Point mutations in a minibinder against a Streptomyces O-methyltransferase

The target is an O-methyltransferase from Streptomyces.

Target sequence: MDDSPLRHPAVAATIRARNAVLGFNGSCQDRTGALLRTLAALKPGGRLLELGTGTGAGTAWILDGMSPDARLVTVEQDPELAAVAGDLFRSDPRVELVVDDLQRWLPHQRTQTFDFVFVDCRLAKQRHEAVLSLLRPGAVYVADDLHPGSGWGAQDVVARDEYLATLAADPRLRPTLLGWSSGLVVAAVDGHG

Starting minibinder sequence: MRLRVGYRPYDYTIDFNDYGPDVTDLKIRRDEEEDHIYIQFKKDGKTYRIIFKDGEQTLKEVD

Computed backbone of the complex, before any changes:
């Protein structure tokens, strides 16, 4: 069965065109995006977090699943990438775009306030405790790009394996690995807290 | 869209919806030489810049 997404966010073609102009290759795969949309739809009125906006591909998919009263915080340290995403979503009142360094931003957030996180950058994977502390019981946690990419060396494989070991050891999480798309983990935050 | 900009040691917030739907050409830049960050956009045929420096936000026309 062809599992390509049945439909795409309206801005998807625009994002692809802008990525080509910028030479930016960091956008999530469409299959990953479609899953993000589905999981976001399970959080009506929720508060959602994306760590690593990029040019807004994951952002577009998440927004396409969100109810009108849901809110998304998306964080990007590169002002040039953030401006691309900001221009695309400037009229969506559900979006808060944060242009900041995650090491600076993460410590100042209130704990247990997010119902959903998409972990889309290396620093967010490395700062596991800080990210987990932001999540409410029952929150959804998604990370992608767990399959080796064409530019991966041995260090990247080791870092990926260490990250997976961290997730497996965390009693707050119920993780599932998916060999699908770019290699994903989908986890629930344990409600027994 | 709300925009939140962190530039040490300050945080700045702009509610971008306050500028209306005809805003285009959004740019966000660090100016390391002048030690600030700014956003720039077009509205009504004019170019505007909001400069975030020393805890202050300053809007100016740059054409």
């Amino acid at each position: 069965m062809d599992d390509s997404p049945l439909r795409h966010p309206a801005v998807a073609a625009t994002i692809r065109a802008r990525n080509a102009v910028l030479g930016f290759n960091g956008s999530c795969q469409d299959r990953t995006g479609a899953l993000l949309r589905t999981l976001a739809a399970l959080k009506p009125g929720g508060r959602l977090l994306e760590l690593g906006t990029g040019t807004g591909a994951g952002t577009a998919w998440i927004l396409d699943g969100m109810s009108p009263d849901a809110r998304l915080v998306t964080v990007e340290q590169d002002p040039e990438l953030a401006a691309v995403a900001g221009d695309l979503f400037r009229s969506d009142p559900r979006v808060e775009l944060v242009v900041d360094d995650l090491q600076r931003w993460l410590p100042h957030q209130r704990t247990q306030t997010f119902d959903f996180v998409f972990v889309d950058c290396r620093l967010a994977k490395q700062r596991h405790e800080a990210v987990l502390s932001l999540l409410r019981p029952g929150a959804v946690y998604v990370a992608d790009d767990l399959h080796p990419g064409s530019g991966w060396g041995a260090q990247d494989v080791v870092a990926r394996d260490e990250y997976l070991a961290t997730l497996a050891a965390d009693p707050r999480l119920r993780p599932t690995l998916l060999g699908w798309s770019s290699g994903l983990v989908v986890a629930a935050v344990d409600g027994h807290g | 869209m709300r925009l939140r900009v962190g530039y040490r040691p300050y945080d700045y917030t702009i509610d971008f919806n306050d500028y209306g739907p005809d805003v285009t050409d959004l740019k966000i830049r660090r100016d390391e030489e002048e030690d600030h960050i700014y956003i720039q956009f077009k509205k009504d045929g004019k170019t505007y810049r909001i400069i975030f420096k020393d805890g202050e936000q300053t809007l100016k026309e740059v054409d």

All structures and binding outcomes here are predictions, with no affinity measurement behind them.

The first mutant carries G6Y, in the binder's first strand, and the modelled interaction gets stronger. Gly6 offers only a backbone hydrogen bond to target Val99. Tyr6 keeps it and lays its ring against target Asp100 and Arg104. Binder Val5 also gains contact with Val99, while binder Tyr10 loses its backbone hydrogen bond to Arg104. The added surface probably outweighs that loss. G6Y becomes part of the parent sequence, the best design so far.

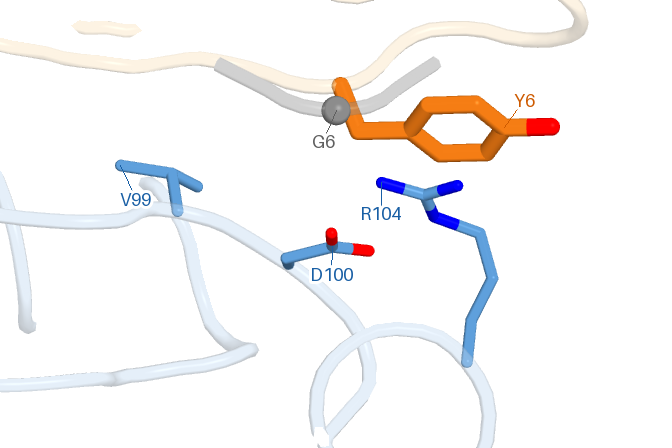
G6Y beside target Val99, Asp100 and Arg104, with the old side chain in gray, the new one in orange and target residues in blue. In every panel, a dashed line is a polar contact in that particular model; some don't hold up in repeat predictions, and the text doesn't count them.

I14V, in the second strand, leaves the ranking about the same. Neither isoleucine nor the smaller valine makes lasting contact with the target. A salt bridge appears between binder Arg2 and target Glu96 without evident benefit, and Ile14 stays.

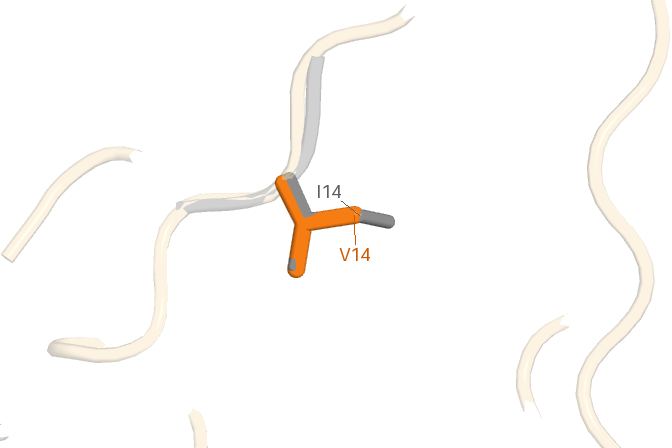
I14V, with no target residue near enough to draw.

With R30P, in the third strand, the modelled interaction is essentially unchanged. Arg30 touches target Pro79 and hydrogen bonds to the backbone of target Gln77. Proline keeps only the Pro79 contact, which suggests that the hydrogen bond contributes little. The parent sequence retains arginine.

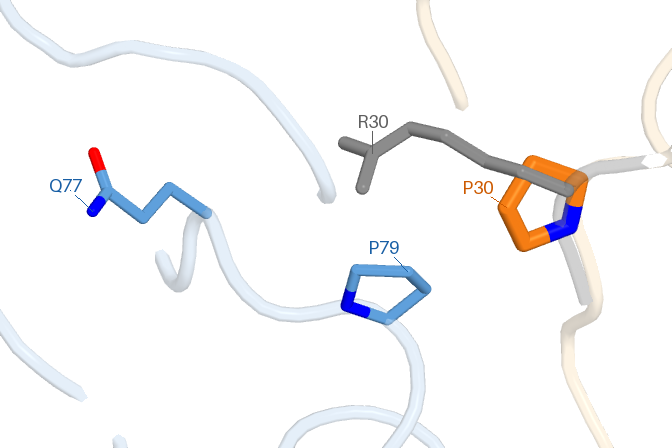
R30P with target Gln77 and Pro79.

The loop mutant F16Y ranks far worse. Phe16 only grazes target Arg90, yet with tyrosine the binder can no longer be placed reliably on the target. So light a contact does not explain this, although the position may accommodate the added polar hydroxyl poorly. The mutation is discarded.

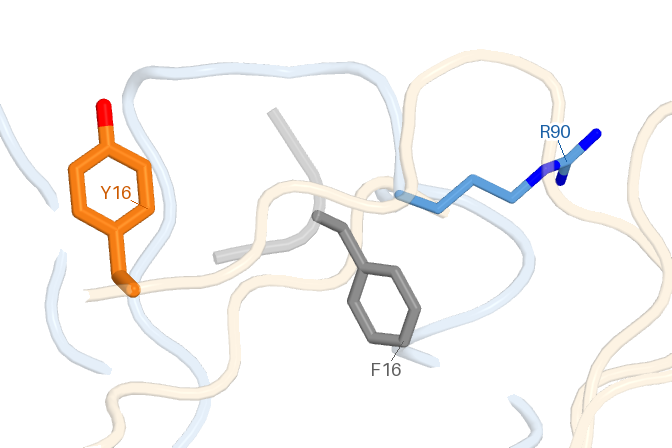
F16Y, overlaid on the parent's pose, with target Arg90.

Y6M weakens the modelled interaction. Methionine preserves the backbone hydrogen bond to target Val99 and the contact with Asp100, but loses the contact with Arg104. A flat ring probably covers this patch better than a narrow, flexible chain, and Tyr6 remains.

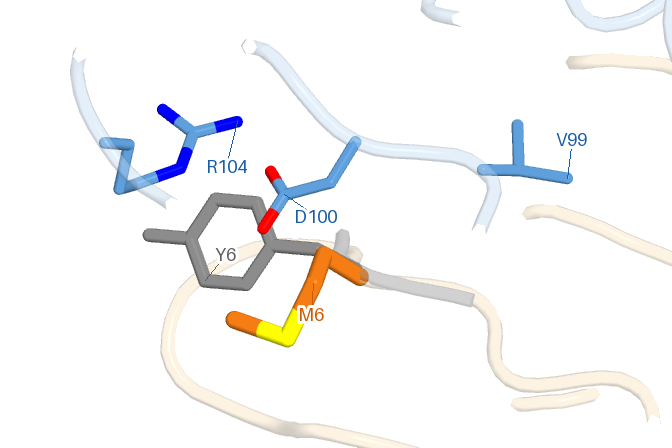
Y6M with target Val99, Asp100 and Arg104.

Reversing a loop charge with D25K makes no appreciable difference to the ranking. Both aspartate and lysine hydrogen bond to target Asp87 through their backbone, so the side chain's charge appears unimportant. The parent sequence is unchanged.

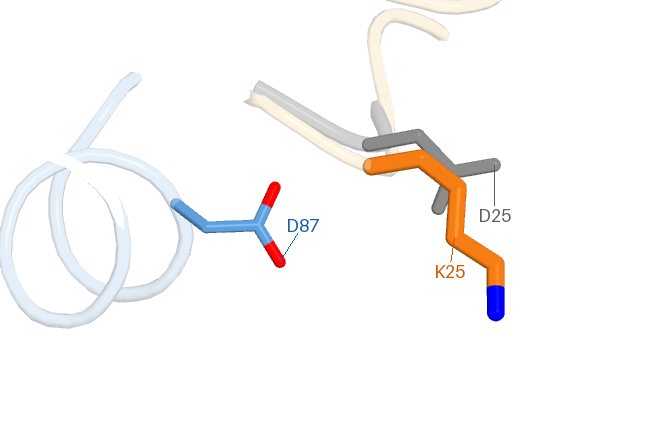
D25K with target Asp87.

At the next loop position, L26Q makes the modelled interaction much weaker. Leu26 rests against Ala83, Gly86 and Asp87 on a target helix, and its backbone hydrogen bonds to Asp87. Glutamine loses that bond and merely brushes these residues. Alanine and glycine leave a shallow surface that probably suits a hydrophobic side chain better than a polar amide. A new salt bridge from binder Arg29 to target Glu80 does not compensate, and Leu26 is kept.

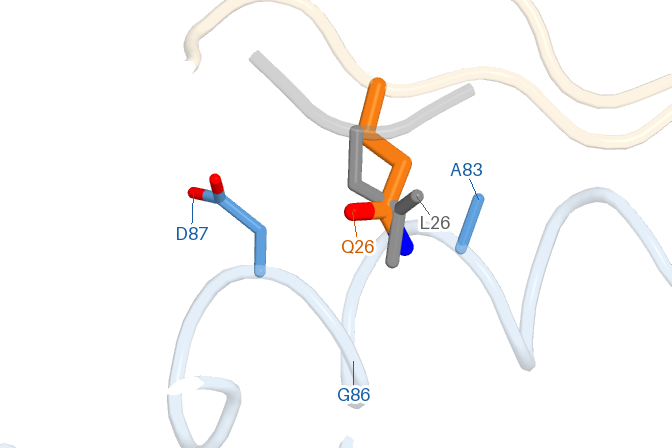
L26Q with target Ala83, Gly86 and Asp87.

The second-strand mutant D11R ranks level with the parent sequence. Asp11 forms a salt bridge with target Arg104 but also lies near the negative charge of target Asp100. Arginine makes only glancing contact with these residues and target His108. Losing an attraction and a repulsion together may cancel out. Asp11 stays.

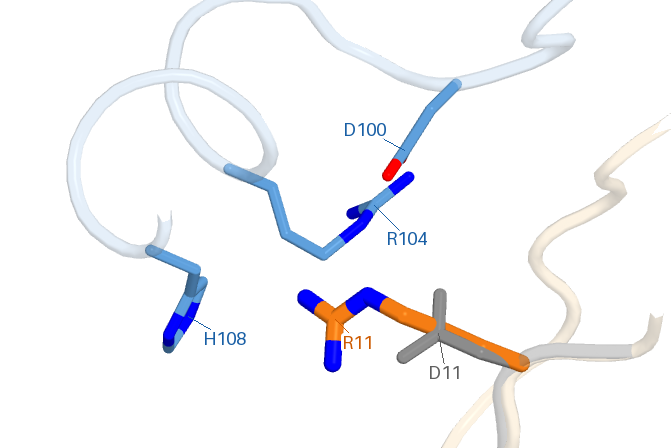
D11R with target Asp100, Arg104 and His108.

T24S has no clear effect on the modelled interaction. Threonine and serine at this loop position both skim target Asp87 and Arg90, so the missing methyl group seems to matter little. The mutation is not carried forward.

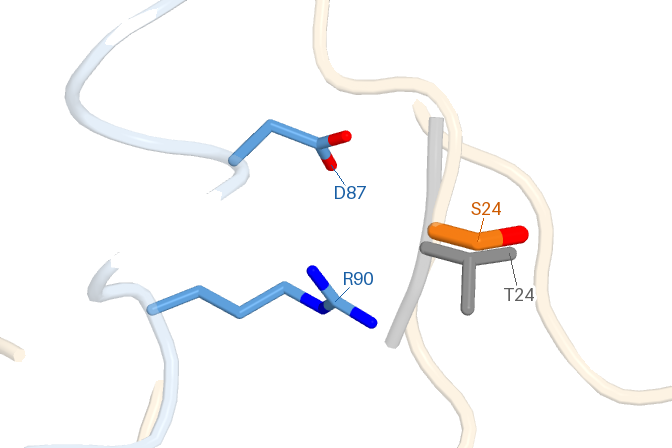
T24S with target Asp87 and Arg90.

The mutant Y6R ranks worse. Like tyrosine, arginine hydrogen bonds through its backbone to target Val99 and lies against Asp100 and Arg104. However, it brings a positive charge close to that of Arg104. Together with Y6M, this suggests that the site favors a side chain that reaches Arg104 without repelling it. Tyr6 is retained.

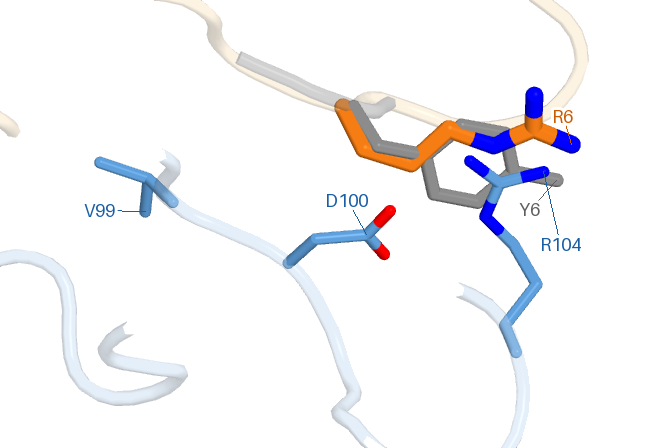
Y6R with target Val99, Asp100 and Arg104.

N17F, in a binder loop, sharply weakens the modelled interaction. Asn17 lightly touches target Pro93, whereas phenylalanine finds no lasting partner. Elsewhere, binder Asp11 loses both its salt bridge to target Arg104 and its proximity to Asp100. The bulky ring may disturb the loop and shift how the binder sits. Asn17 stays.

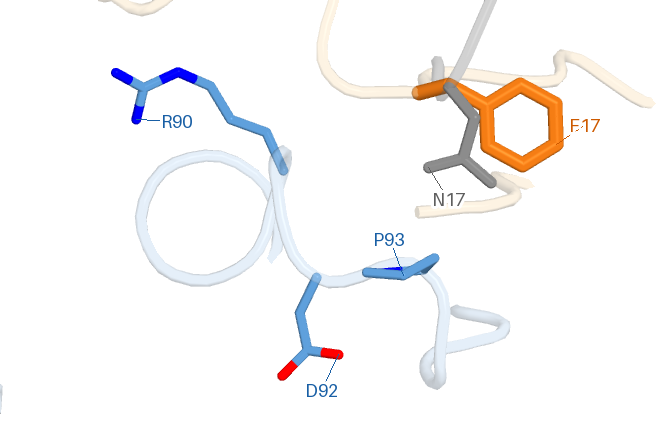
N17F with target Arg90, Asp92 and Pro93.

N17H ranks worse than the parent sequence. Histidine trades the faint contact with target Pro93 for a faint one with Arg90, and binder Arg30 loses its hydrogen bond to target Gln77. R30P gave up that bond at no clear cost, so its loss is an unlikely explanation. More plausibly, both rings fit this loop less well than the compact asparagine, which is kept.

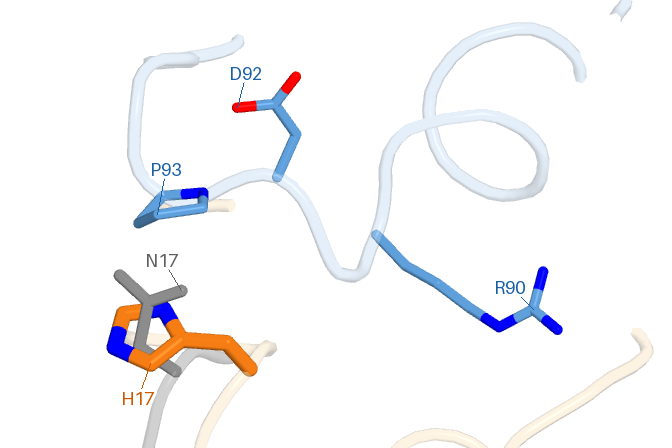
N17H with target Arg90, Asp92 and Pro93.

With T24D, the ranking holds steady. Aspartate, like threonine, makes only marginal contact with target Asp87 and Arg90, and apparently engages neither charge enough to matter. The parent sequence keeps Thr24.

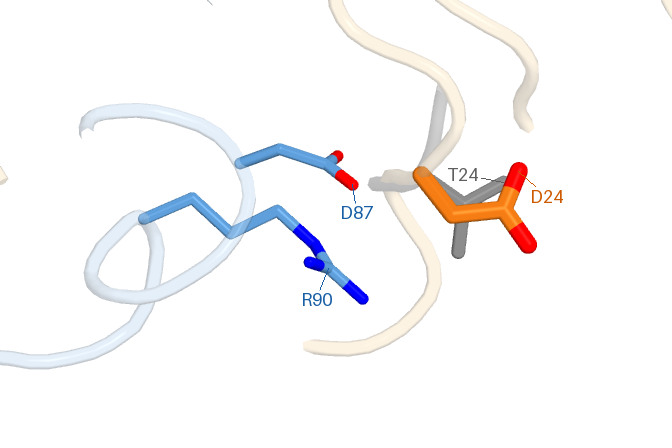
T24D with target Asp87 and Arg90.

D25Q leaves the modelled interaction much as it was. The backbone hydrogen bond to target Asp87 persists, and negative, positive and neutral side chains have now performed alike here. Asp25 remains.

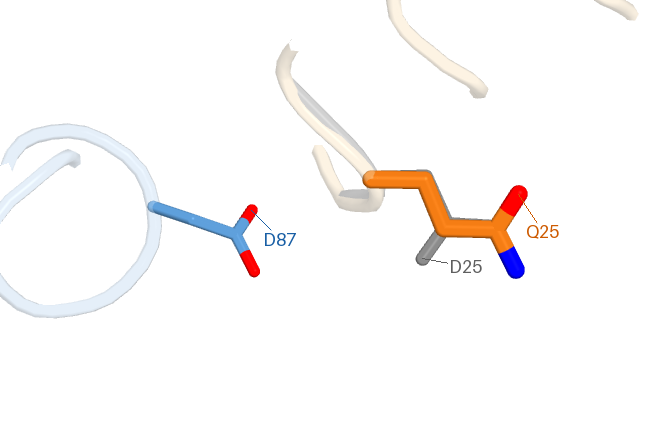
D25Q with target Asp87.

F16M strengthens the modelled interaction. Methionine grazes target Arg90 just as phenylalanine does, so the contacts do not account for the gain. Considered alongside F16Y, the result hints that a flexible, nonpolar chain fits this loop better than a rigid ring. F16M joins G6Y in the parent sequence.

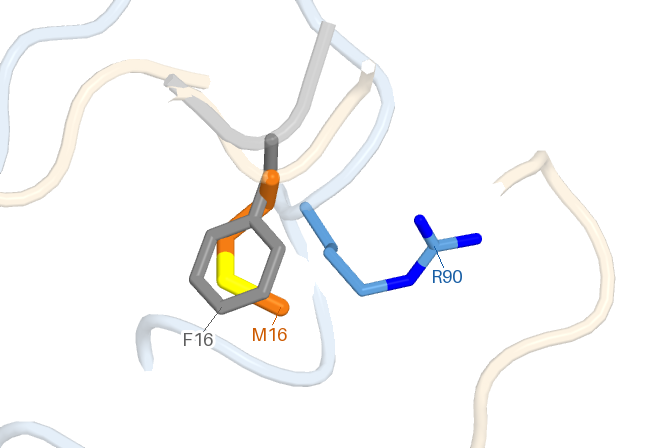
F16M with target Arg90.

The loop mutant G20F ranks worse. Neither residue makes lasting contact with the target. Binder Val23 loses its packing against target Arg90, while binder Arg4 gains contact with target Glu96. Glycine allows backbone angles that other residues disfavor, so replacing it may distort the loop. Gly20 is kept.

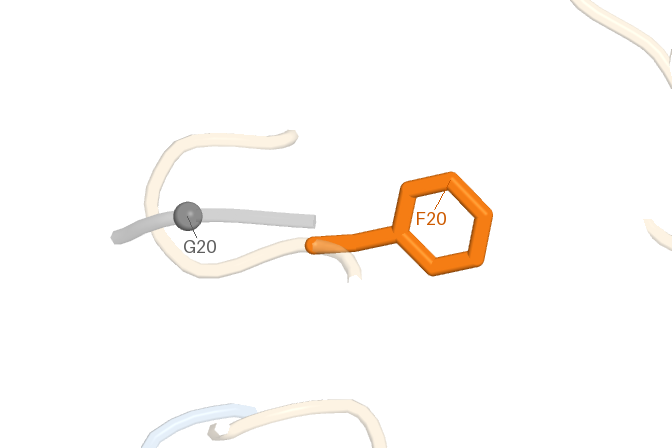
G20F, with no target residue close enough to appear.

The best design overall carries G6Y and F16M. It ranks far better than the starting sequence, and its interface is predicted with confidence.

Final sequence: MRLRVYYRPYDYTIDMNDYGPDVTDLKIRRDEEEDHIYIQFKKDGKTYRIIFKDGEQTLKEVD

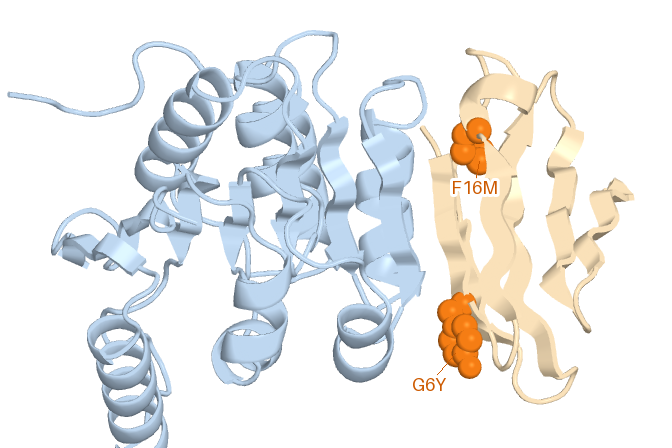
The final complex, with the target in pale blue, the binder in pale orange and the mutated side chains as orange spheres.

Against this target, the predictions favor a binder whose first strand pairs with the target's, through backbone hydrogen bonds from binder Arg2, Arg4 and Tyr6 to target Val95, Leu97 and Val99. Binder Met1 and Leu3 add hydrophobic contact with target Leu97, and binder Ile28 covers target Pro79, Ala82 and Ala83, although these positions were not varied.

Among the side chains tested, the predictions favor tyrosine at binder position 6, spanning target Asp100 and Arg104, and hydrophobic leucine at position 26, against the target helix. In the binder's loops they prefer flexible methionine at 16, compact asparagine at 17 and glycine at 20. Positions 11, 14, 24, 25 and 30 tolerate the substitutions tried but gain nothing from them. The changes to avoid are a positive charge or a slimmer side chain at 6, a polar amide at 26, and aromatic rings at 16, 17 or 20, even though those loop positions have little or no contact with the target.